How does a binder grip a surface that mixes greasy side chains with polar ones? This site on a YhcH/YjgK/YiaL family protein from Alistipes offers aromatic and aliphatic groups on its strands, and amides, charges and more hydrophobic groups in its loops. Burying hydrocarbon generally pays, while burying a polar group without a partner costs. Every structure and binding effect here comes from computation, with nothing measured.

Target sequence: MRFVLLLLLSLTIYSCNNNNISAAYWSEDKLNDWYTKSDWQHKFKAIPSSVTDKREFAIQVQKNPKSWQQALDFLCNNNLRTLAEGTYKITCDGNTFAIVSNYETKDSACFEAHRKYIDLQYVISGREKIKITSLDDVHGIVQPYNDTNDIEFYQTASSWQEIYTDSTQLVFLFPNQVHLPGIKVKDGEYVKKVVIKIPYIQ

Starting nanobody: EVQLVESGGGLVQTGGSLRLSCTASGSLSSFFFMGWYRQVPGTQYELVAGISSDGDTTYEDSVKGRFTISRDNAKNTLYLQMNSLKPEDTGMYYCAGVRFGYTHFSWGQGTQVTVSS

A model of the two together, with the target as the first chain:
Amino acid sequence: MRFVLLLLLSLTIYSCNNNNISAAYWSEDKLNDWYTKSDWQHKFKAIPSSVTDKREFAIQVQKNPKSWQQALDFLCNNNLRTLAEGTYKITCDGNTFAIVSNYETKDSACFEAHRKYIDLQYVISGREKIKITSLDDVHGIVQPYNDTNDIEFYQTASSWQEIYTDSTQLVFLFPNQVHLPGIKVKDGEYVKKVVIKIPYIQ
Amino acid sequence: EVQLVESGGGLVQTGGSLRLSCTASGSLSSFFFMGWYRQVPGTQYELVAGISSDGDTTYEDSVKGRFTISRDNAKNTLYLQMNSLKPEDTGMYYCAGVRFGYTHFSWGQGTQVTVSS
């Protein structure tokens, strides 16, 4: 009777520990293996930026695989260079959508954060820099959270990393990543960019 | 896509006043956030004054009590009233904002403010 109970506990423990089913609990090796084998590395002409939060990415893909697949399909199945400015539904319910825009890059703007959506940013043509920081490093709210635009603006940040982006990279920005996009590399340059808004699942 | 055009810059003596204006080619009410940025030569752009979607205003510490941001939707114009000007206020001043449904700032071309001692 005691050996049967131990076997049942062993099977239960083995079943609970077997697969690290949530990416939140994956080892670094499993996370990196998943990341390097992801369709996001191979099916589109741009690949995820080197600053990608791999674990948040894996968690969110697991939680909402259909929306992420449809986002990838949108990038792969459209002639992005000829796509008109505007908003495009990606999922039928419209909860995943794309915004296509053209603008001149500038020296600065405001640090911004989102709560409802993940930003997938892709520079279709041109180039820009993006500053990325955390909520702990920003100071001064100049625009309180606006529910309609899913955005909050901050006056300054005490530290950041800065990345260069162009048509070779996909930039994923999760709600905990405060960012300042649209920074010029050279005066007078324009960017065509698509921003895909993917629901952030808690 | 929307054009922002600044005016009202110029040369003024210390202690003087200027009123900057910014007009939009579309409706000003389409902007949920607007602000005035300045660049002092050799520095980064800084937000001098901002007005939120709820009408709340924010000012950089060095201009509080001297500068007032306001907007007049009937005239489709954003203003910056600049009083008690100092040489440190010298710079290029830009109108900027974000429209509802957009993810990027719209910018004007700038207007120069020069404060002589």

Numbering runs sequentially along each chain, without an antibody scheme. Each trial mutates the template, meaning the best design so far.

## Trial 1

What happens with F32K+V98R, which puts positive charges in the binder's CDR1 and CDR3?

Result: The predicted effect is strongly negative. In the template, F32 lies against the target's Q143, N149, I151 and F153, and V98 also meets F153. The variant cannot be placed reliably, but charge plausibly suits this partly hydrophobic patch poorly.

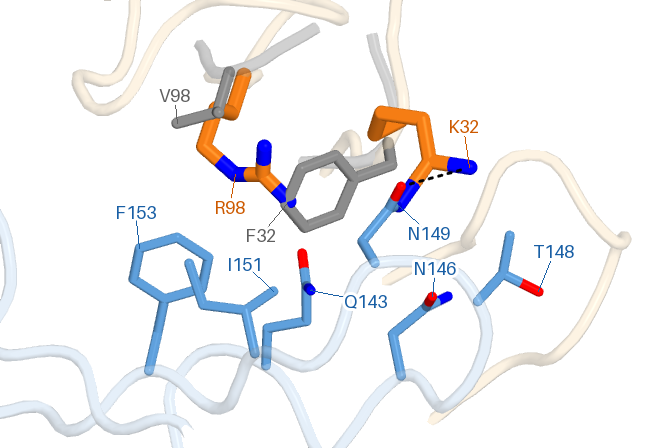
F32K+V98R near target Q143, N149, I151 and F153, with old side chains gray, new ones orange and target residues blue. Only one of the repeated predictions is pictured each time, with dashes for its possible hydrogen bonds; the text follows the consensus of the predictions, so the two can differ.

## Trial 2

Can leucine replace aromatic rings in CDR1 and CDR3, as in F33L+F100L?

Result: The predicted effect is negative. F33 rests on the target's V142, Q143 and F153, and F100 on its N149. Leucine keeps the hydrophobicity without the flat face, though with no trustworthy pose we cannot tell which change matters.

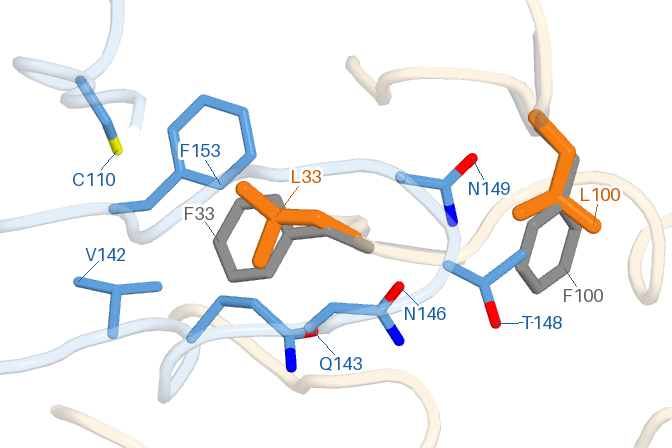
F33L+F100L beside target V142, Q143, N149 and F153.

## Trial 3

What about F32Q+R99G, an amide in CDR1 and a side chain removed from CDR3?

Result: A large negative effect is predicted. The binder gives up the F32 ring that covers target I151 and F153, while R99 only grazes target N149. The new pose is uncertain; lost packing or a looser loop could be responsible.

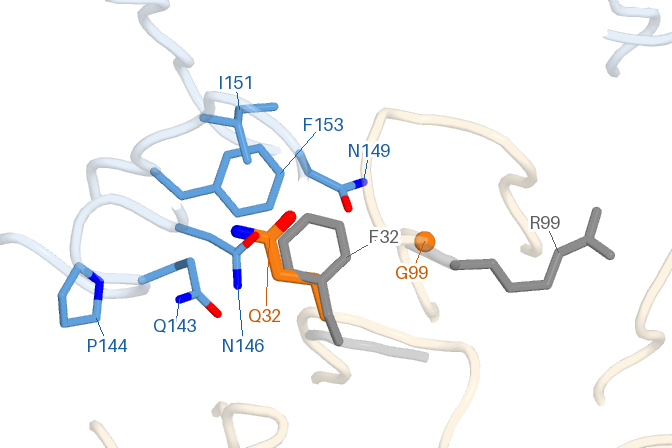
F32Q+R99G laid onto the template's pose, near target Q143, N149, I151 and F153.

## Trial 4

How does T58V+G101Q fare, swapping a CDR2 hydroxyl for a methyl and giving a CDR3 glycine a side chain?

Result: The predicted effect is sharply negative. T58 sits against target V142, seemingly a reasonable neighbour for valine, and G101 merely brushes target I99 and N149. No dependable pose emerges, and the old contacts do not explain the loss.

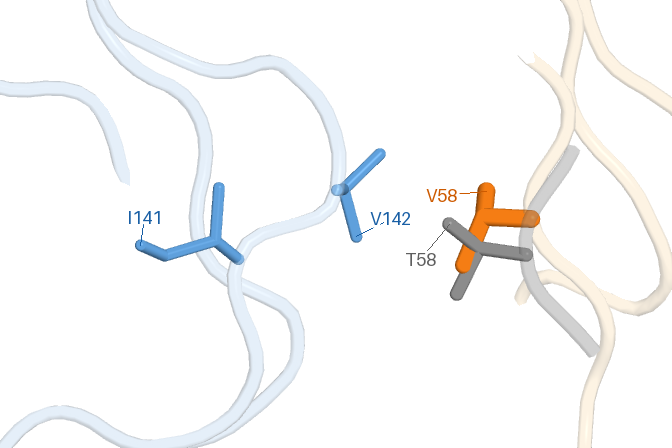
T58V beside target I141 and V142.

## Trial 5

Does S53H+G101S, with an imidazole in CDR2 and a small hydroxyl in CDR3, change things?

Result: The prediction shows a large negative effect. S53 lies at the edge of the target's Q143 and N146, and G101 is similarly peripheral. The variant's placement is unresolved, but light contact need not mean spare room.

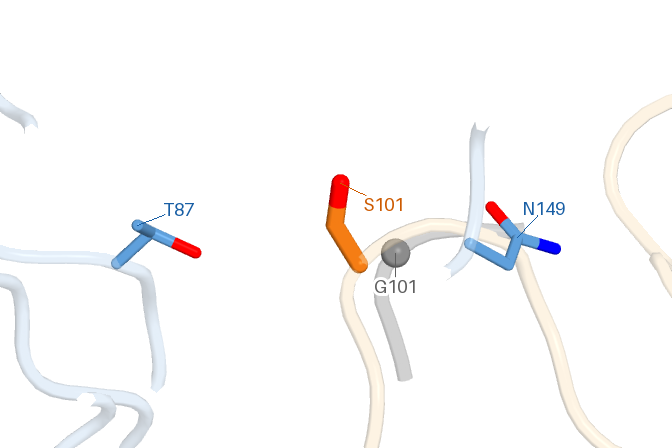
G101S with target T87 and N149.

## Trial 6

What if those positions become nonpolar, with S53L+G101A?

Result: The predicted effect is strongly negative, with no reliable pose. Leucine offers no side-chain hydrogen bond to the target amides near S53. Alanine adds only a methyl at binder position 101, but even that restricts backbone angles that glycine can reach.

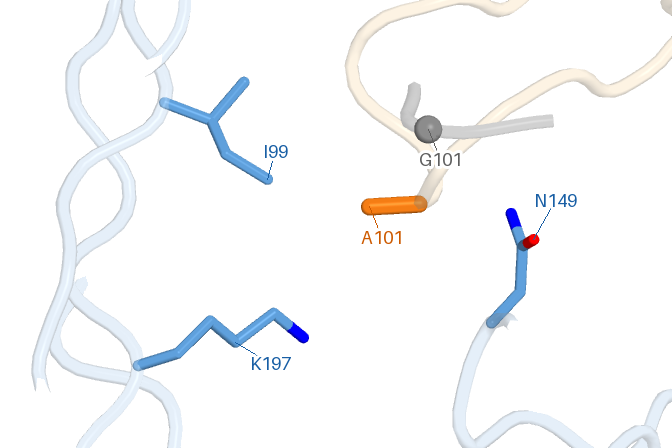
G101A laid onto the template's pose, near target I99, N149 and K197.

## Trial 7

How does CDR3 respond to V98L+R99T, lengthening one side chain and shortening its neighbour?

Result: The effect is predicted to be very negative. V98 contacts target F153, which leucine should suit chemically, and R99 hardly reaches target N149. With the new binding mode unclear, the contacts offer no explanation.

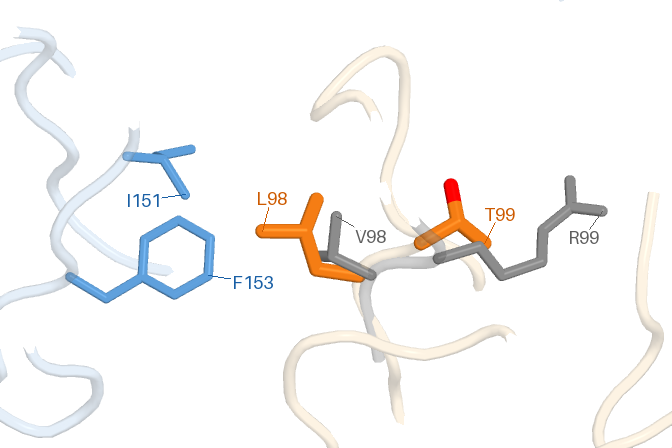
V98L+R99T laid onto the template's pose, beside target I151 and F153.

## Trial 8

What comes of F100L+G101S, pairing mutations we have met separately at adjacent CDR3 positions?

Result: A strongly negative effect is predicted. F100 leans on target N149, which G101 just skims, and the variant has no well-defined pose. Leucine cannot hydrogen-bond to that amide through its side chain, and serine may reshape the loop.

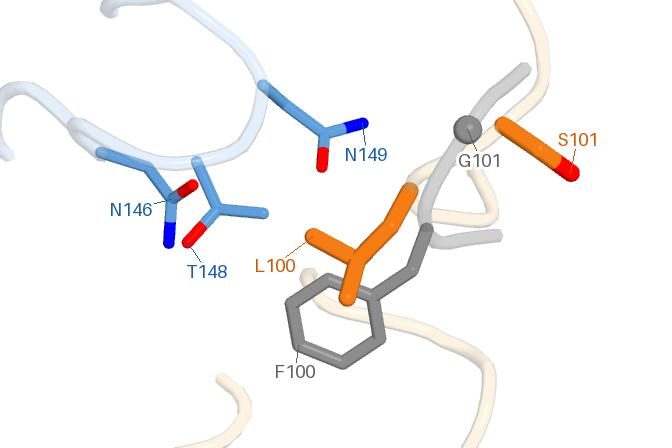
F100L+G101S laid onto the template's pose, near target N146, T148 and N149.

## Trial 9

What do new hydroxyls in CDR1 and CDR3 do in F33T+F105Y?

Result: Here the predicted effect is negative. Both original rings meet target F153, with F33 also covering target V142 and F105 covering target A109 and C110. The pose is uncertain, but a smaller side chain and added polarity could each weaken this hydrophobic cluster.

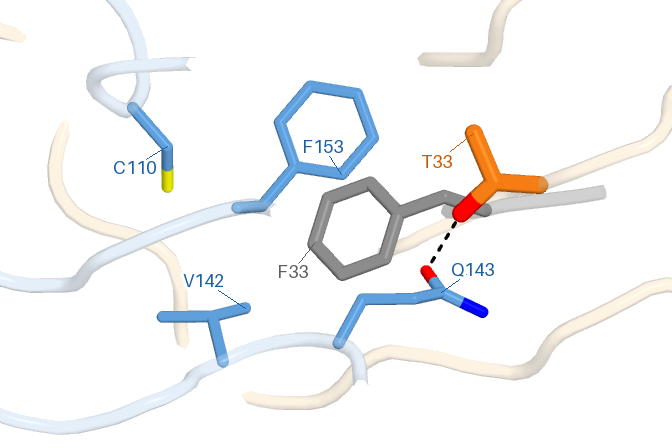
F33T beside target C110, V142, Q143 and F153.

## Trial 10

Can the adjacent serines of CDR2 be exchanged, as in S52A+S53H?

Result: The predicted effect is large and negative. S52 lies against target Q143, with S53 just within reach of it. Removing hydroxyls and adding bulk may disturb the fit around this glutamine, although no credible pose is available to check.

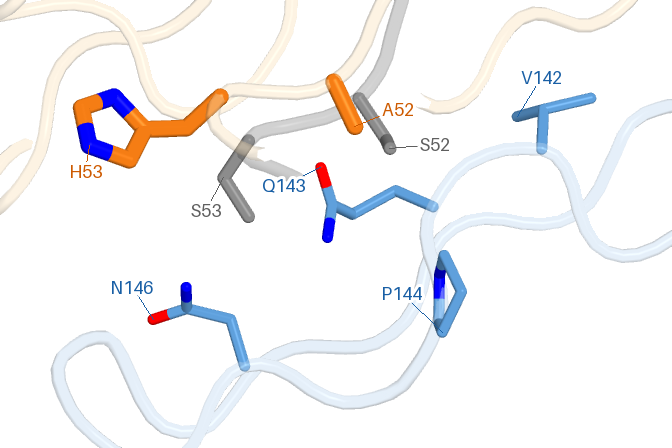
S52A+S53H laid onto the template's pose, near target V142, Q143, P144 and N146.

## Trial 11

What follows from F32L+F100S, trading a CDR1 ring for leucine and a CDR3 ring for serine?

Result: The predicted effect is positive, and this variant becomes the template. L32 keeps contact with target Q143 and N149, leaves I151 and F153, and reaches N146. S100 hydrogen-bonds to target N149 where phenylalanine only rested on it, and the G101 backbone gains a hydrogen bond to the same residue. Giving that amide polar partners plausibly helps, though neither mutation is tested alone.

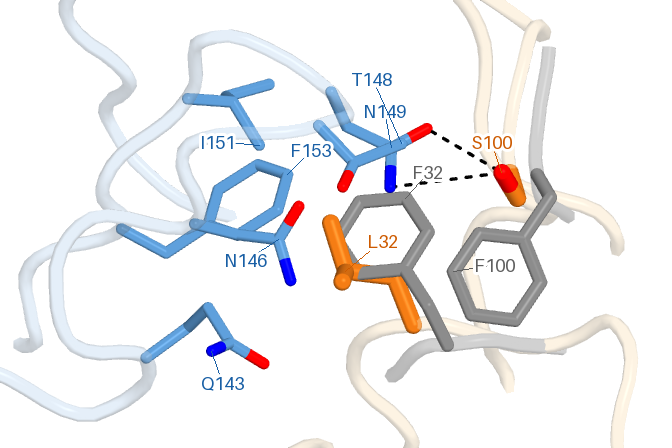
F32L+F100S among target Q143, N146, N149, I151 and F153.

## Trial 12

With L32 and S100 in place, how does G101N+T103E fare, adding an amide and an acid to CDR3?

Result: A large negative effect is predicted. In the template, the G101 backbone bonds to target N149, and T103 sits on target I99 and V195. The variant cannot be positioned with confidence; asparagine may distort the loop, and a carboxylate is a poor match for those aliphatic neighbours.

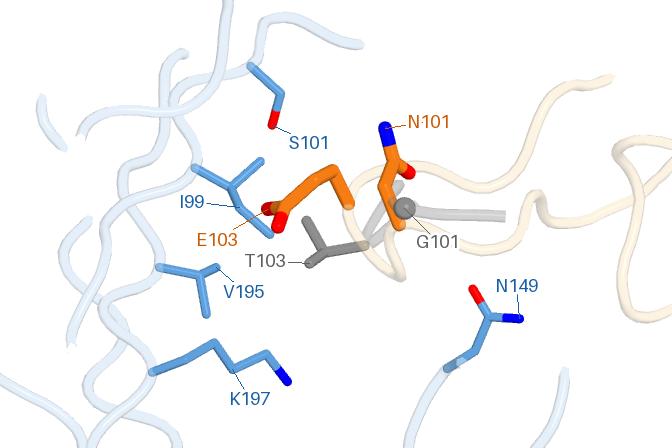
G101N+T103E laid onto the template's pose, near target I99, N149, V195 and K197.

## Trial 13

What about an acid and a larger ring in CDR3, with G101E+F105W?

Result: The predicted effect is heavily negative, and the pose is unresolved. Glutamate may disturb the backbone that bonds to target N149. F105 already fits against the target's A109, C110 and F153, where an indole could be too large.

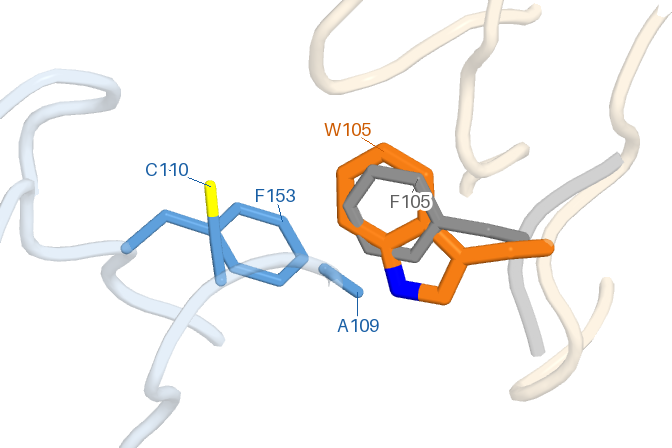
F105W laid onto the template's pose, beside target A109, C110 and F153.

## Trial 14

How does T58N+V98W perform, with an amide in CDR2 and an indole at the base of CDR3?

Result: The predicted effect is strongly positive, and this variant takes over as the template. N58 touches target V142 just as threonine does. W98 keeps valine's contact with target F153 and extends to N149 and I151, although the G101 backbone loses its hydrogen bond to N149.

The broad ring may cover surface vacated by F32L. Leucine and arginine at binder position 98 appear only in poorer variants, but alongside F32 or K32 and other changes. The contacts point toward tryptophan without separating its contribution from that of N58.

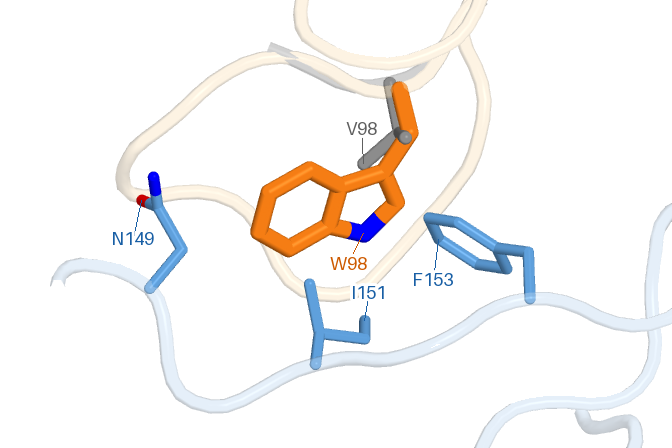
V98W against target N149, I151 and F153.

## Trial 15

Now that N58 and W98 are carried forward too, what does L32W+G101S do, enlarging residues in CDR1 and CDR3?

Result: The effect is predicted to be strongly negative. L32 fits against the target's Q143, N146 and N149, while G101 is back to grazing I99 and N149. No reliable pose shows the cause, but another indole might crowd W98, and the glycine is again replaced.

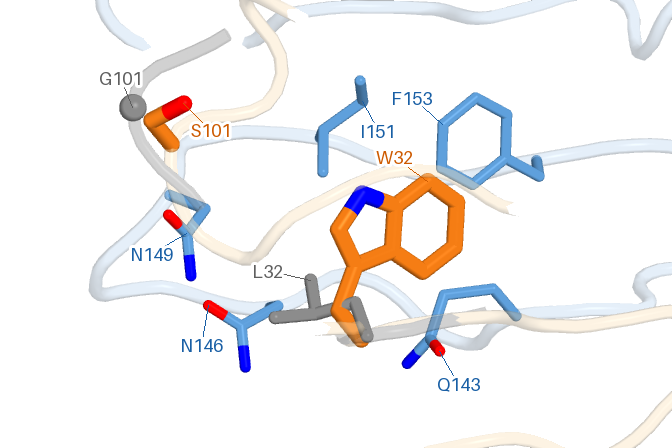
L32W+G101S laid onto the template's pose, near target Q143, N146, N149, I151 and F153.

## Trial 16

What is the effect of S53V+H104S, a branched hydrocarbon in CDR2 and a smaller side chain in CDR3?

Result: The predicted effect is large and negative. In this template, S53 hydrogen-bonds to target Q143 through both backbone and side chain, whereas V53 scarcely reaches it. S104 still touches target Y103, as histidine does. The lost hydrogen bonds are the clearest suspect, though the smaller residue at 104 may contribute.

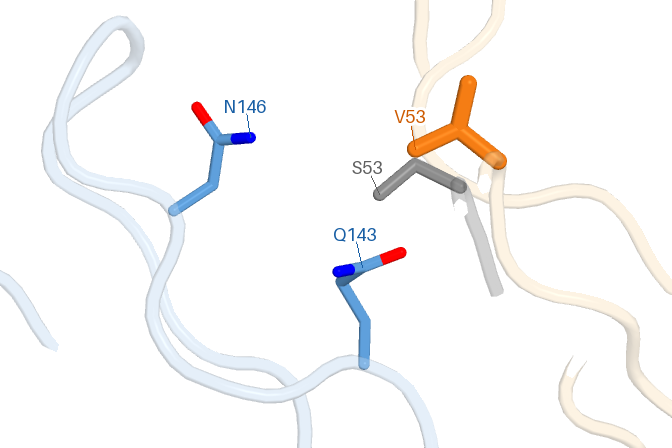
S53V beside target Q143 and N146.

## Trial 17

What happens with F33L+F105Y, an aliphatic side chain in CDR1 and a ring hydroxyl in CDR3?

Result: A strongly negative effect is predicted. L33 retains contact with the target's C110, V142, Q143 and F153, but loses the backbone hydrogen bond that F33 makes to Q143. Y105 stays on target A109 and F153 while losing C110. Both changes seem to loosen a close fit, even though most neighbours remain.

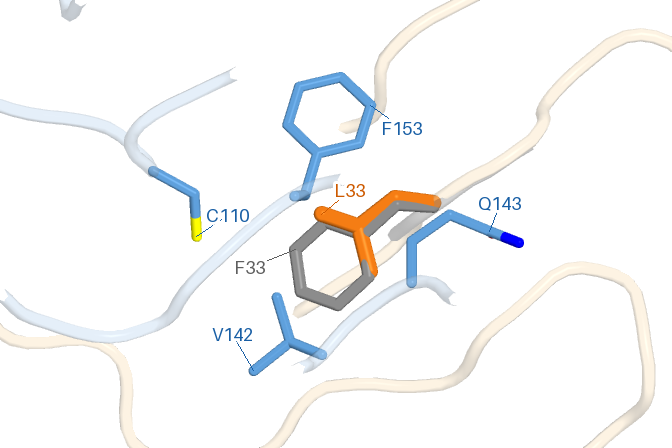
F33L among target C110, V142, Q143 and F153.

## The final design

The best design is the one from trial 14, carrying F32L+T58N+V98W+F100S. Its modelled interface is confident, and the predicted effect relative to the start is strongly positive.

Final nanobody: EVQLVESGGGLVQTGGSLRLSCTASGSLSSFLFMGWYRQVPGTQYELVAGISSDGDTNYEDSVKGRFTISRDNAKNTLYLQMNSLKPEDTGMYYCAGWRSGYTHFSWGQGTQVTVSS

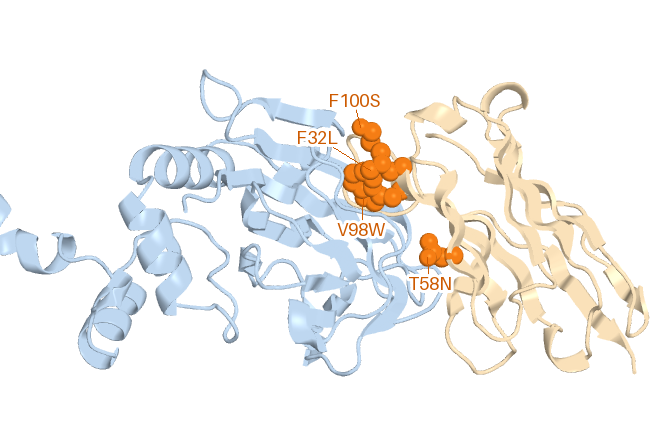
The whole final complex, with the target pale blue, the binder pale orange and side chains that differ from the start as orange spheres.

So what does this target want? The predictions favor aromatic cover for its hydrophobic centre: binder F33, W98 and F105 all meet target F153, and between them reach C110, V142 and I151. Around that centre they favor small polar partners for the target's amides, with binder S53 bonding to Q143 and S100 to N149, supported by S52 and the medium-sized, nonpolar L32.

At the margins, binder N58 meets target V142, T103 meets I99 and V195, and H104 meets Y103. The framework takes part as well, though no trial mutates it: binder Y37, Y45 and W107 lie along the target's K106 to A109 loop, and Q39 hydrogen-bonds to D107.

The predictions disfavor variants that put charge against the hydrophobic patches, replace the phenylalanines at binder positions 33 and 105, or enlarge S53. Every variant replacing G101 also fares much worse, perhaps because the loop needs glycine's backbone freedom. Since all mutations come in pairs, these are patterns across designs, and what they favor is well-fitted rings over the hydrophobic core, serines beside the amides and a glycine kept in CDR3.